Substitutions in a nanobody designed against Leptospira ribosome-binding factor A

Target, ribosome-binding factor A: MNPIRRRKIEAEAVRTVAMMILSGKVKDPRVHMVSVHRAEISEDGKNMKVFVTAICTDKKKIKVLSGLNSASGLFQATLSGKLGLRITPRMHFLWDEEYIQSLDESLRLTRKPTNTD

Starting nanobody: QVQLVESGGGLVQAGDSLTLSCAASGRTSSILAFGWFRQHPGKEREFVASISRIGGNTYYADSVKGRFTISRDDVKNMVYLQMNSLKPEDTAVYYCAALVLERGGGYFSVLYYWGQGTQVTVSS

Folding the sequences together gives this model.
């Protein structure tokens, strides 16, 4: 897949997932205030990993992921419709463990903006 | 960059009301939602309330439903938490949070930004 096209699909997936959650399109009440970090589409365009986190207990983490994965068909259809994809990638929601490590450090150390010009 | 600054915390009696405020500054047009979280002594942060800028949807933790109300003023870039019928169990540091759309490296992310926290103490 063309690298420019890959990045466009992945970026639109992040935006689509986030906007649908925040606009109430996902009816599961456990799926709110979800941080959507990135998406990674496979070379053949058939699968997509979507990395997320939320502020919750480990027990609720499993329920949040289950709710997101149960709603994956809705996200997939919306993304394909927006981009006119001929092959709709199957979305798999995963917890972003690297982000969680970084977030825990920031909360302990009084968070400062990390993006410097 | 988005900065969030909480205010309005303090010491109150059980049954009292208190309003928390959060002022947002910087690239506020990139904010998609606001939330309030709280951290009890020795515990992890927990969700209290949220309001999306898209559609105005609100969500509340079960422990605060009917007592707390989240609202926003988009002109002032403020978000508020009206806390009524306060209980000692509400004692915590309250944090304002925002989900912010970030752009960079040819991709988007939706990430948390946090304020410094404000202490609310409810005495019996």

The site spans a helical face of the target, from Ala11 to Ser23, the loop carrying His32 and Met33, the strand from Ser35 to His37, and nearby Ile55. All structures and binding outcomes here are predicted, and none is measured. Numbering is sequential along each chain, with no antibody scheme applied. Each step alters the binder and is compared with the baseline, the best design so far.

The first step is S52N in CDR2, where Ser52 rests against target Leu22 and hydrogen-bonds to its backbone. The change seems to help predicted binding and is kept. Asn52 preserves both interactions. Binder Leu99 and Gly105 gain contacts with target Leu22 and Arg7, while binder Ile54 leaves target Met19 and Asn57 loses its hydrogen bonds. This mixed exchange does not clearly explain the gain.

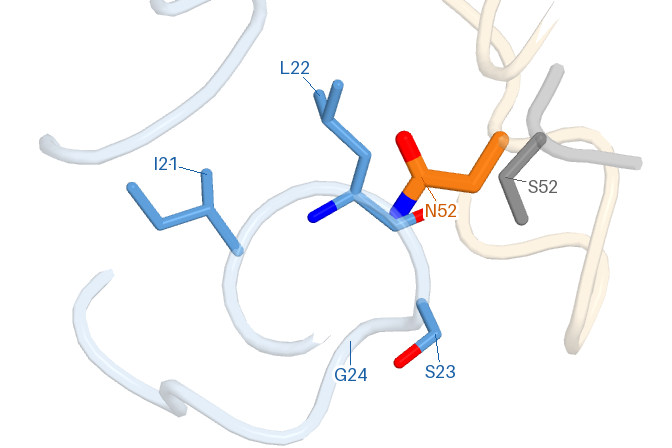
S52N beside target Leu22 and Ser23, with the old side chain gray, the new one orange and target residues blue. Here and below, any dashes link polar atoms that lie close in one sampled model; a bond that most other predictions lack is treated as absent in the text.

Y59M replaces a CDR2 tyrosine lying against target His32. Binding drops sharply, per the model. Met59 still reaches His32, but binder Leu99 loses target Val34 and Gly105 loses its bond to target Arg7. The cost may therefore lie in a shift of CDR3.

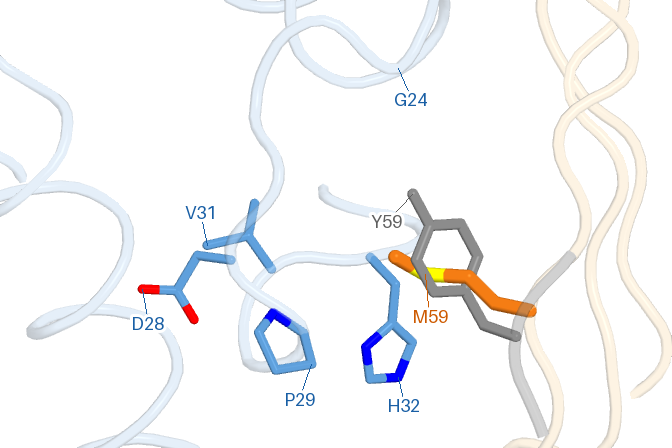
Y59M with target Pro29, Val31 and His32.

Y112H alters a CDR3 tyrosine that hydrogen-bonds to the backbone of target Met33 and covers Met33, Ser35 and Ile55. In this binder, it greatly reduces predicted binding, and no reliable complex emerges. Histidine is probably too short and polar to supply both the bond and the packing.

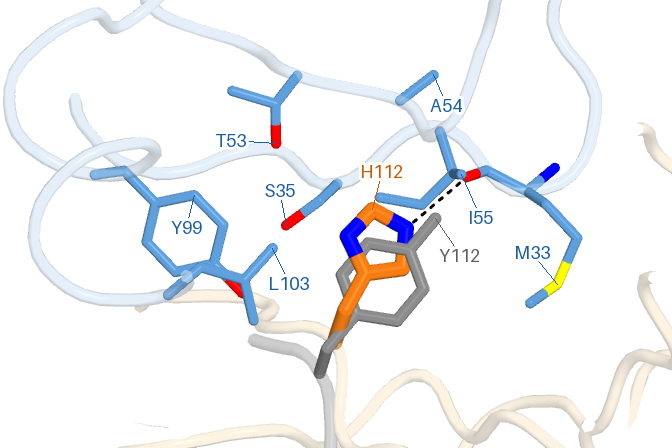
Y112H with target Met33, Ser35 and Ile55.

The next step combines L32Y and A33S in CDR1 with F108L in CDR3. Leu32 contacts target Met19 and Leu22, Ala33 grazes Leu22 and Met33, and Phe108 lies on Ala11, Val14 and Arg15. This binder is predicted to engage the target far less tightly than the baseline does. Its placement is uncertain, and the three effects cannot be separated.

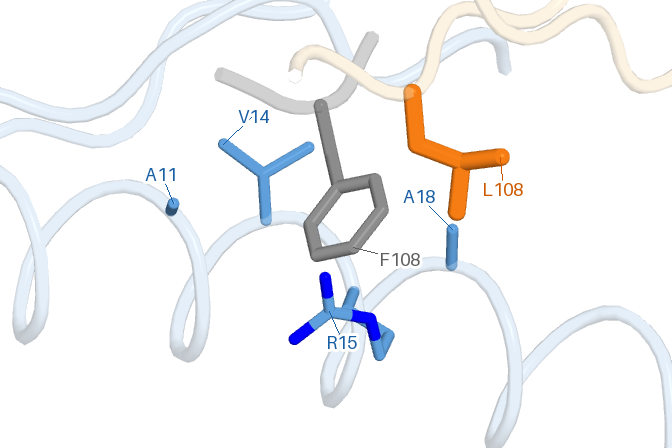
F108L with target Ala11, Val14 and Arg15.

Y59W, S109Y and L111Q follow. Tyr59 meets target His32, Ser109 sits against target His37 and hydrogen-bonds to its backbone, and Leu111 touches target Tyr99. The variant underperforms the baseline by a wide computed margin. Trp59 adds target Gly24, but Tyr109 lacks the hydrogen bond, Gln111 makes only glancing contact, and binder Leu99 loses target Val34 and Ser35. A looser hold on the strand is a plausible cause.

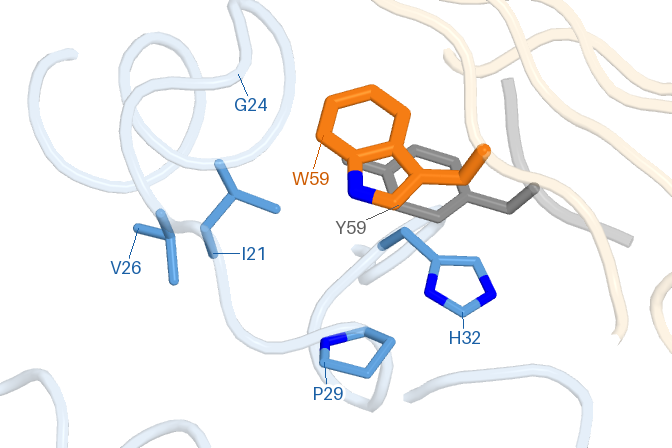
Y59W with target Gly24 and His32.

S109D changes only the serine bonded to target His37. Per the model, it probably impairs recognition severely, leaving no dependable binding mode. Aspartate cannot donate a hydrogen bond as a hydroxyl can, and its charge may be costly so close to the strand.

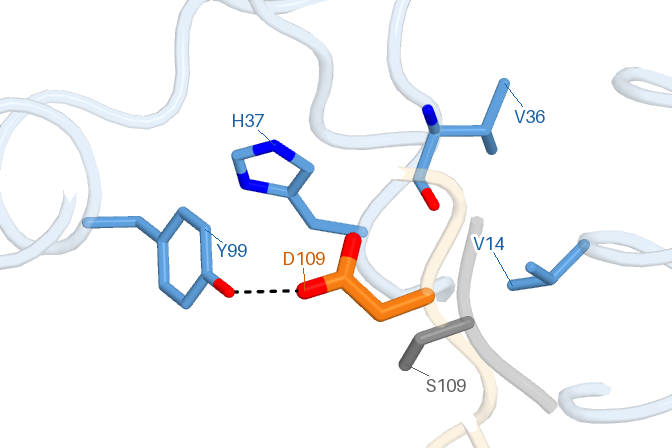
S109D with target Val36 and His37.

N57Y, G104Y and F108V come together. Asn57 only brushes target Ser23 and Gly24, Gly104 has no stable contact, and Phe108 covers target Ala11, Val14 and Arg15. The set seems to help in the prediction and becomes the baseline. Tyr57 packs against Ser23 and Gly24, Val108 keeps Ala11 and Val14, and Tyr104 has no steady partner. Binder Tyr112 adds target Ala54 and a hydrogen bond to the Ile55 backbone, although a few nonpolar contacts lapse elsewhere. The added packing may contribute, but no single substitution can be credited.

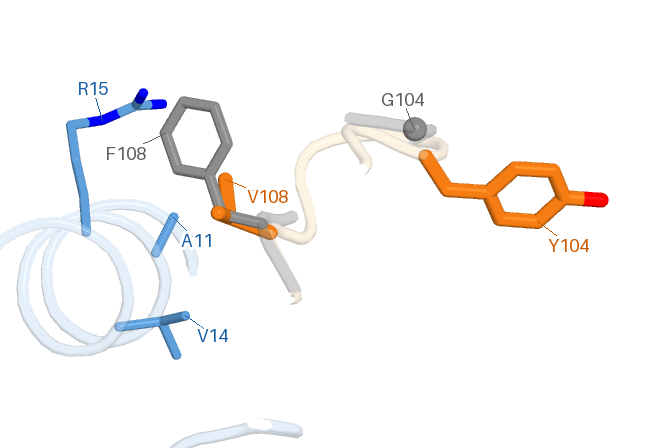
F108V and G104Y, with target Ala11, Val14 and Arg15.

The next variant carries N52S, L99P and V108F. Asn52 bonds to target Leu22, Leu99 in CDR3 spans target Met33 to Ser35, and Val108 meets target Ala11 and Val14. Modelled binding falls steeply, with no trustworthy pose. Ser52 and Phe108 were both accommodated in the starting design, so suspicion falls on proline, which shortens the side chain and constrains the loop.

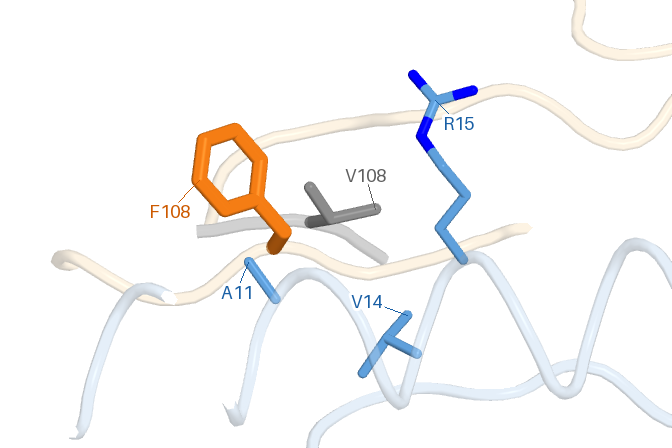
V108F with target Ala11, Val14 and Arg15.

N52S is then combined with Y59M and Y107I, at residues contacting target Leu22, His32 and Arg7, respectively. In this binder, the trio boosts predicted binding and is carried forward. Ser52 touches Leu22 without a hydrogen bond, Met59 keeps His32, and Ile107 hardly reaches the target. Binder Leu32, Ala33 and Phe47 gain packing on target Met19, Leu22 and Met33, respectively, suggesting a closer nonpolar fit. Y59M was costly alone, so its effect appears to depend on the surrounding sequence.

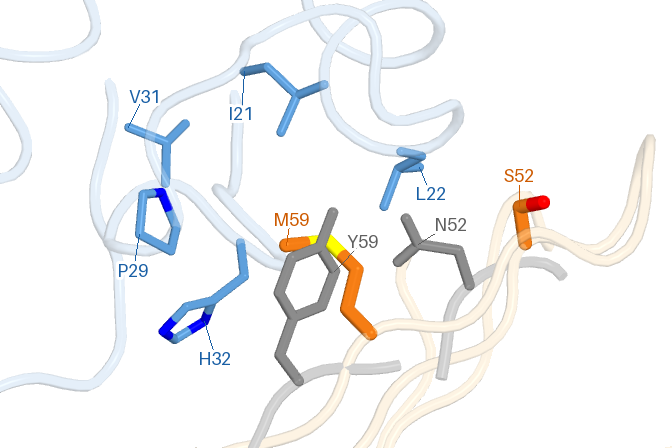
Y59M and N52S, with target Leu22 and His32.

Y57N, V108Y and Y112R replace residues lying on target Ser23 and Gly24, on Ala11 and Val14, and on the patch from Met33 to Ile55, respectively. The resulting binder is expected to hold the target much less tightly than the baseline does. Arg112 keeps the Met33 hydrogen bond and forms a salt bridge with target Asp117, but gives up Ser35 and Ala54. Tyr108 loses Val14, and Asn57 makes little contact. The salt bridge apparently cannot offset the lost packing.

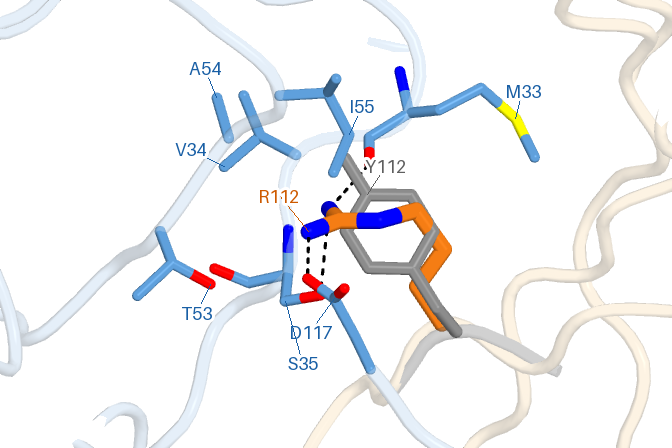
Y112R with target Met33, Ile55 and Asp117.

L32R, S109N and V110T affect Leu32 on target Met19, Ser109 on target His37, and Val110, which touches target Ala18 and hydrogen-bonds through its backbone to Ser35 and Val36. The variant scores as a far weaker predicted binder than the baseline and cannot be placed reliably. Putting charged or polar groups where leucine and valine met nonpolar surface may be part of the reason.

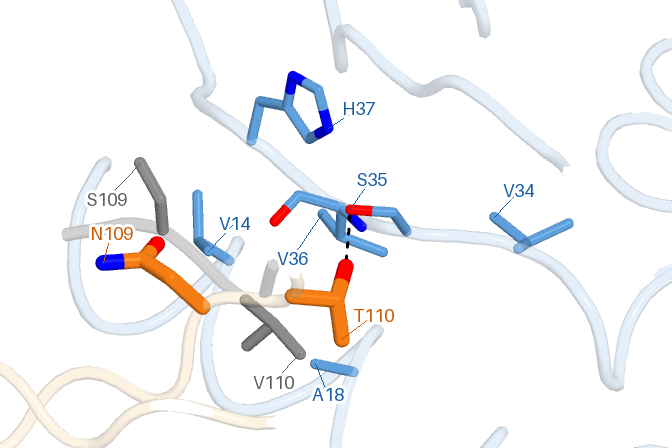
V110T and S109N, with target Ala18, Ser35, Val36 and His37.

S109N alone again replaces the hydroxyl bonded to target His37. Per the model, it probably harms recognition greatly. Asn109 still touches His37 but loses the hydrogen bond, and no other contact changes. Serine's small size and bonding geometry appear to suit this spot closely.

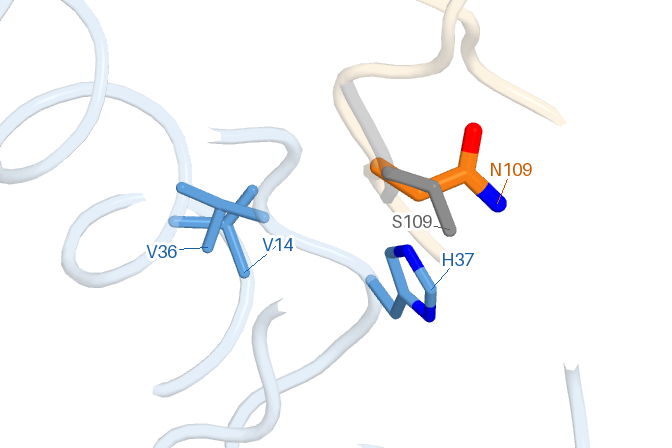
S109N with target Val14, Val36 and His37.

In Y57K, Y104W and S109H, the outgoing Tyr57 covers target Ser23 and Gly24, Tyr104 has no regular partner, and Ser109 bonds to target His37. The combination seems to hurt predicted binding badly. Trp104 reaches target Arg111, but Lys57 loses Gly24, and His109 keeps the hydrogen bond without the packing. That bond alone is apparently insufficient to preserve the baseline's fit.

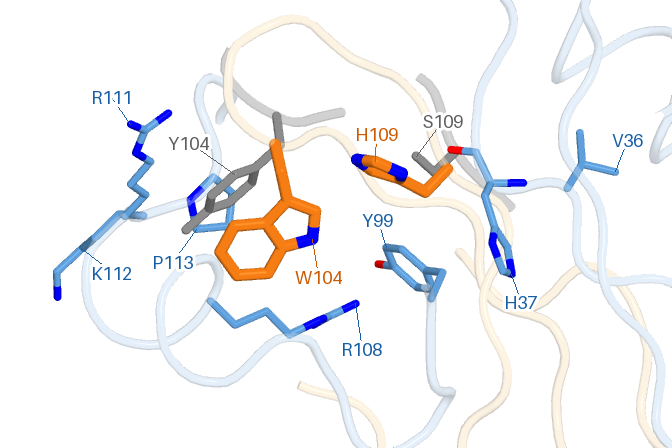
S109H and Y104W, with target His37 and Arg111.

F34L, L99E and S109I follow. Phe34 in CDR1 skims target Met33, Leu99 contacts target Leu22, Met33 and Ser35, and Ser109 bonds to target His37. Binding drops heavily, per the model, and no convincing complex forms. Glutamate would bring charge into a largely nonpolar patch and isoleucine has no hydroxyl, so either could be responsible.

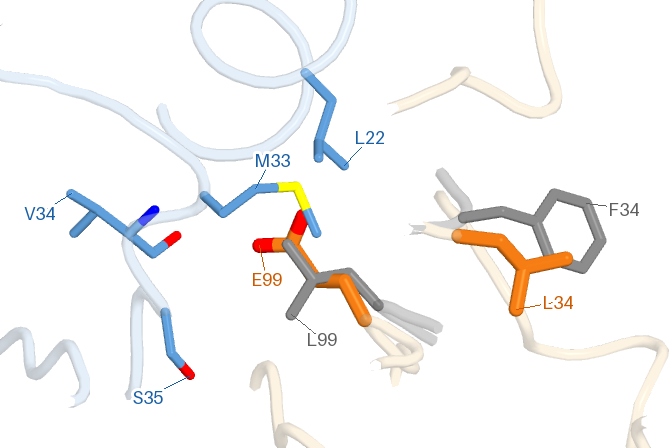
L99E and F34L, with target Leu22, Met33 and Ser35.

Y104R, V108Y and Y112M replace the unpartnered Tyr104, Val108 on target Ala11 and Val14, and Tyr112 on target Met33, Ser35, Ala54 and Ile55. In this binder, they reduce predicted binding. Arg104 finds no steady contact, Tyr108 keeps only Ala11, and Met112 keeps only Met33, without a hydrogen bond. Binder Leu99 and Val110 also lose their interactions with target Ser35, suggesting that the tyrosine helps seat CDR3 on the strand.

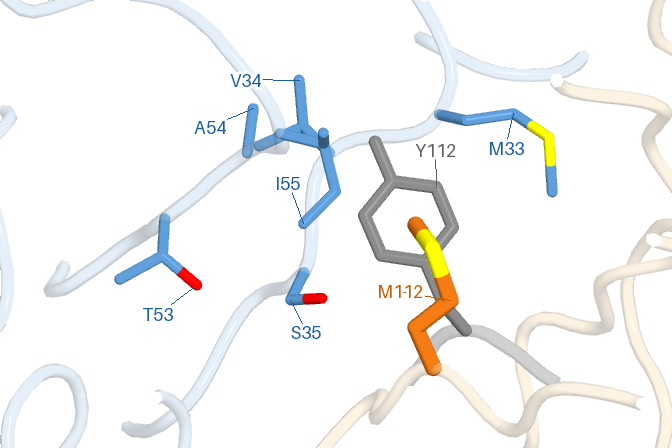
Y112M with target Met33, Ser35, Ala54 and Ile55.

M59L, V110I and Y112N alter Met59 on target His32, Val110 between target Ala18 and the strand, and Tyr112 over target Met33 and Ile55. This binder is computed to engage the target far more weakly than the baseline does, with no settled orientation. Losing the tyrosine is a likely contributor, given the other replacements there.

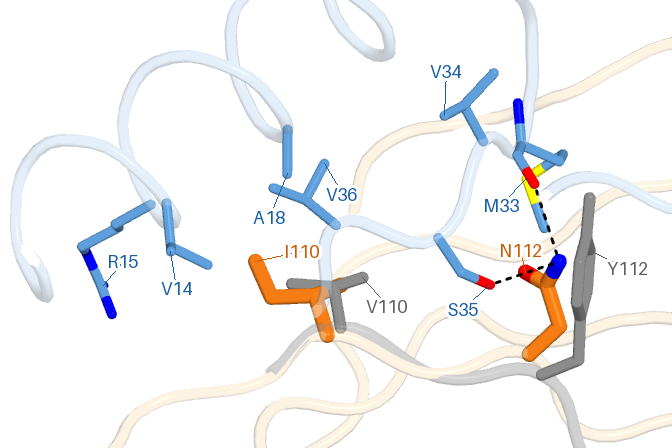
V110I and Y112N, with target Ala18, Met33, Ser35 and Val36.

A33F, Y104L and S109Y change Ala33 against target Leu22, Tyr104 with no lasting contact, and Ser109 against target His37. The variant falls far short of the baseline in the prediction and yields no reliable structure of the complex. Two large rings replace small interface residues, so crowding is plausible.

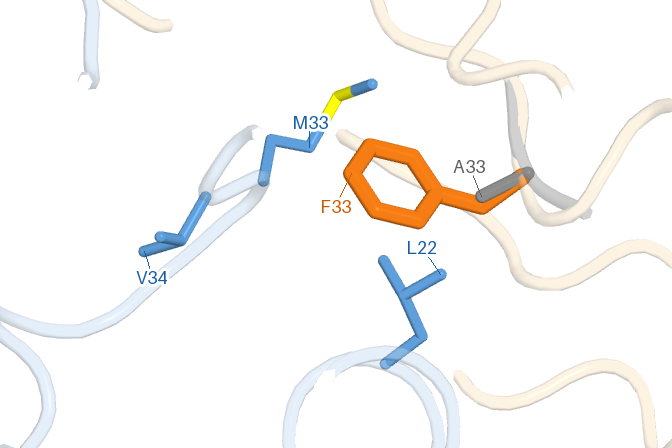
A33F laid onto the baseline's pose, with target Leu22 and Met33.

A33Y, F34L and S52Y involve Ala33 and Ser52, both against target Leu22, and Phe34, at the edge of target Met33. Per the model, they probably impair recognition severely, and the pose is unresolved. There may be too little room for tyrosines around Leu22.

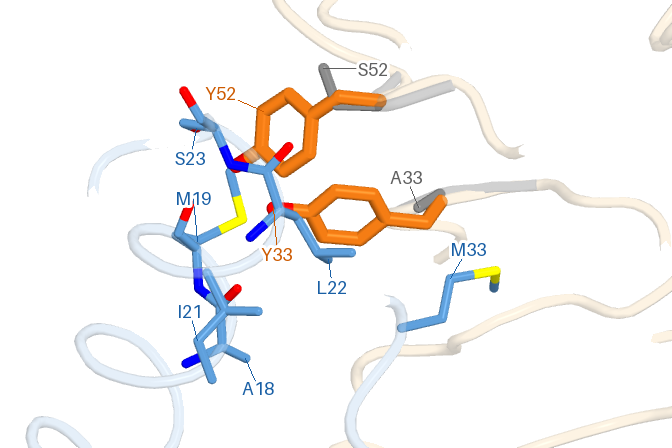
A33Y and S52Y laid onto the baseline's pose, with target Met19, Leu22 and Met33.

The best design overall is the baseline established by N52S, Y59M and Y107I. It differs from the start by N57Y, Y59M, G104Y, Y107I and F108V, with position 52 back at serine. It has a confidently modelled interface and is predicted to bind far better than the starting nanobody.

Final nanobody: QVQLVESGGGLVQAGDSLTLSCAASGRTSSILAFGWFRQHPGKEREFVASISRIGGYTMYADSVKGRFTISRDDVKNMVYLQMNSLKPEDTAVYYCAALVLERYGGIVSVLYYWGQGTQVTVSS

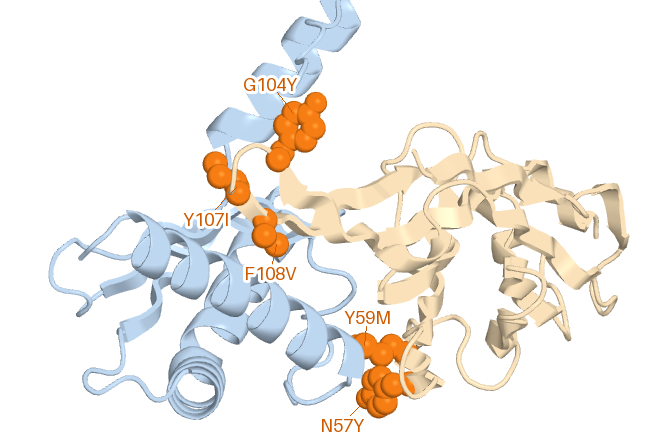
The final complex, with the target pale blue, the binder pale orange and side chains that differ from the start as orange spheres.

The predictions favor a binder whose CDR3 lies closely along the target strand. Ser109 supplies a small hydroxyl for target His37, Val110 pairs its backbone with target Val36, and Tyr112 both bonds to target Met33 and covers the surface out to Ile55. Every variant replacing Ser109 or Tyr112 fares worse, including single substitutions. Nonpolar residues support this core, with binder Leu32 on target Met19, Leu99 on Leu22 and Met33, and framework Phe37, Phe47 and Trp114 around Met33 and Ile55.

On evidence from combined substitutions, the predictions also favor tyrosine at binder position 57 over target Ser23 and Gly24, compact valine at 108 against the helix, and modest side chains at 33 and 52. Position 59 depends on context. The changes to avoid appear to be bulky rings beside target Leu22, charge at binder positions 32, 99 or 109, proline at 99, and trading central packing for a peripheral salt bridge.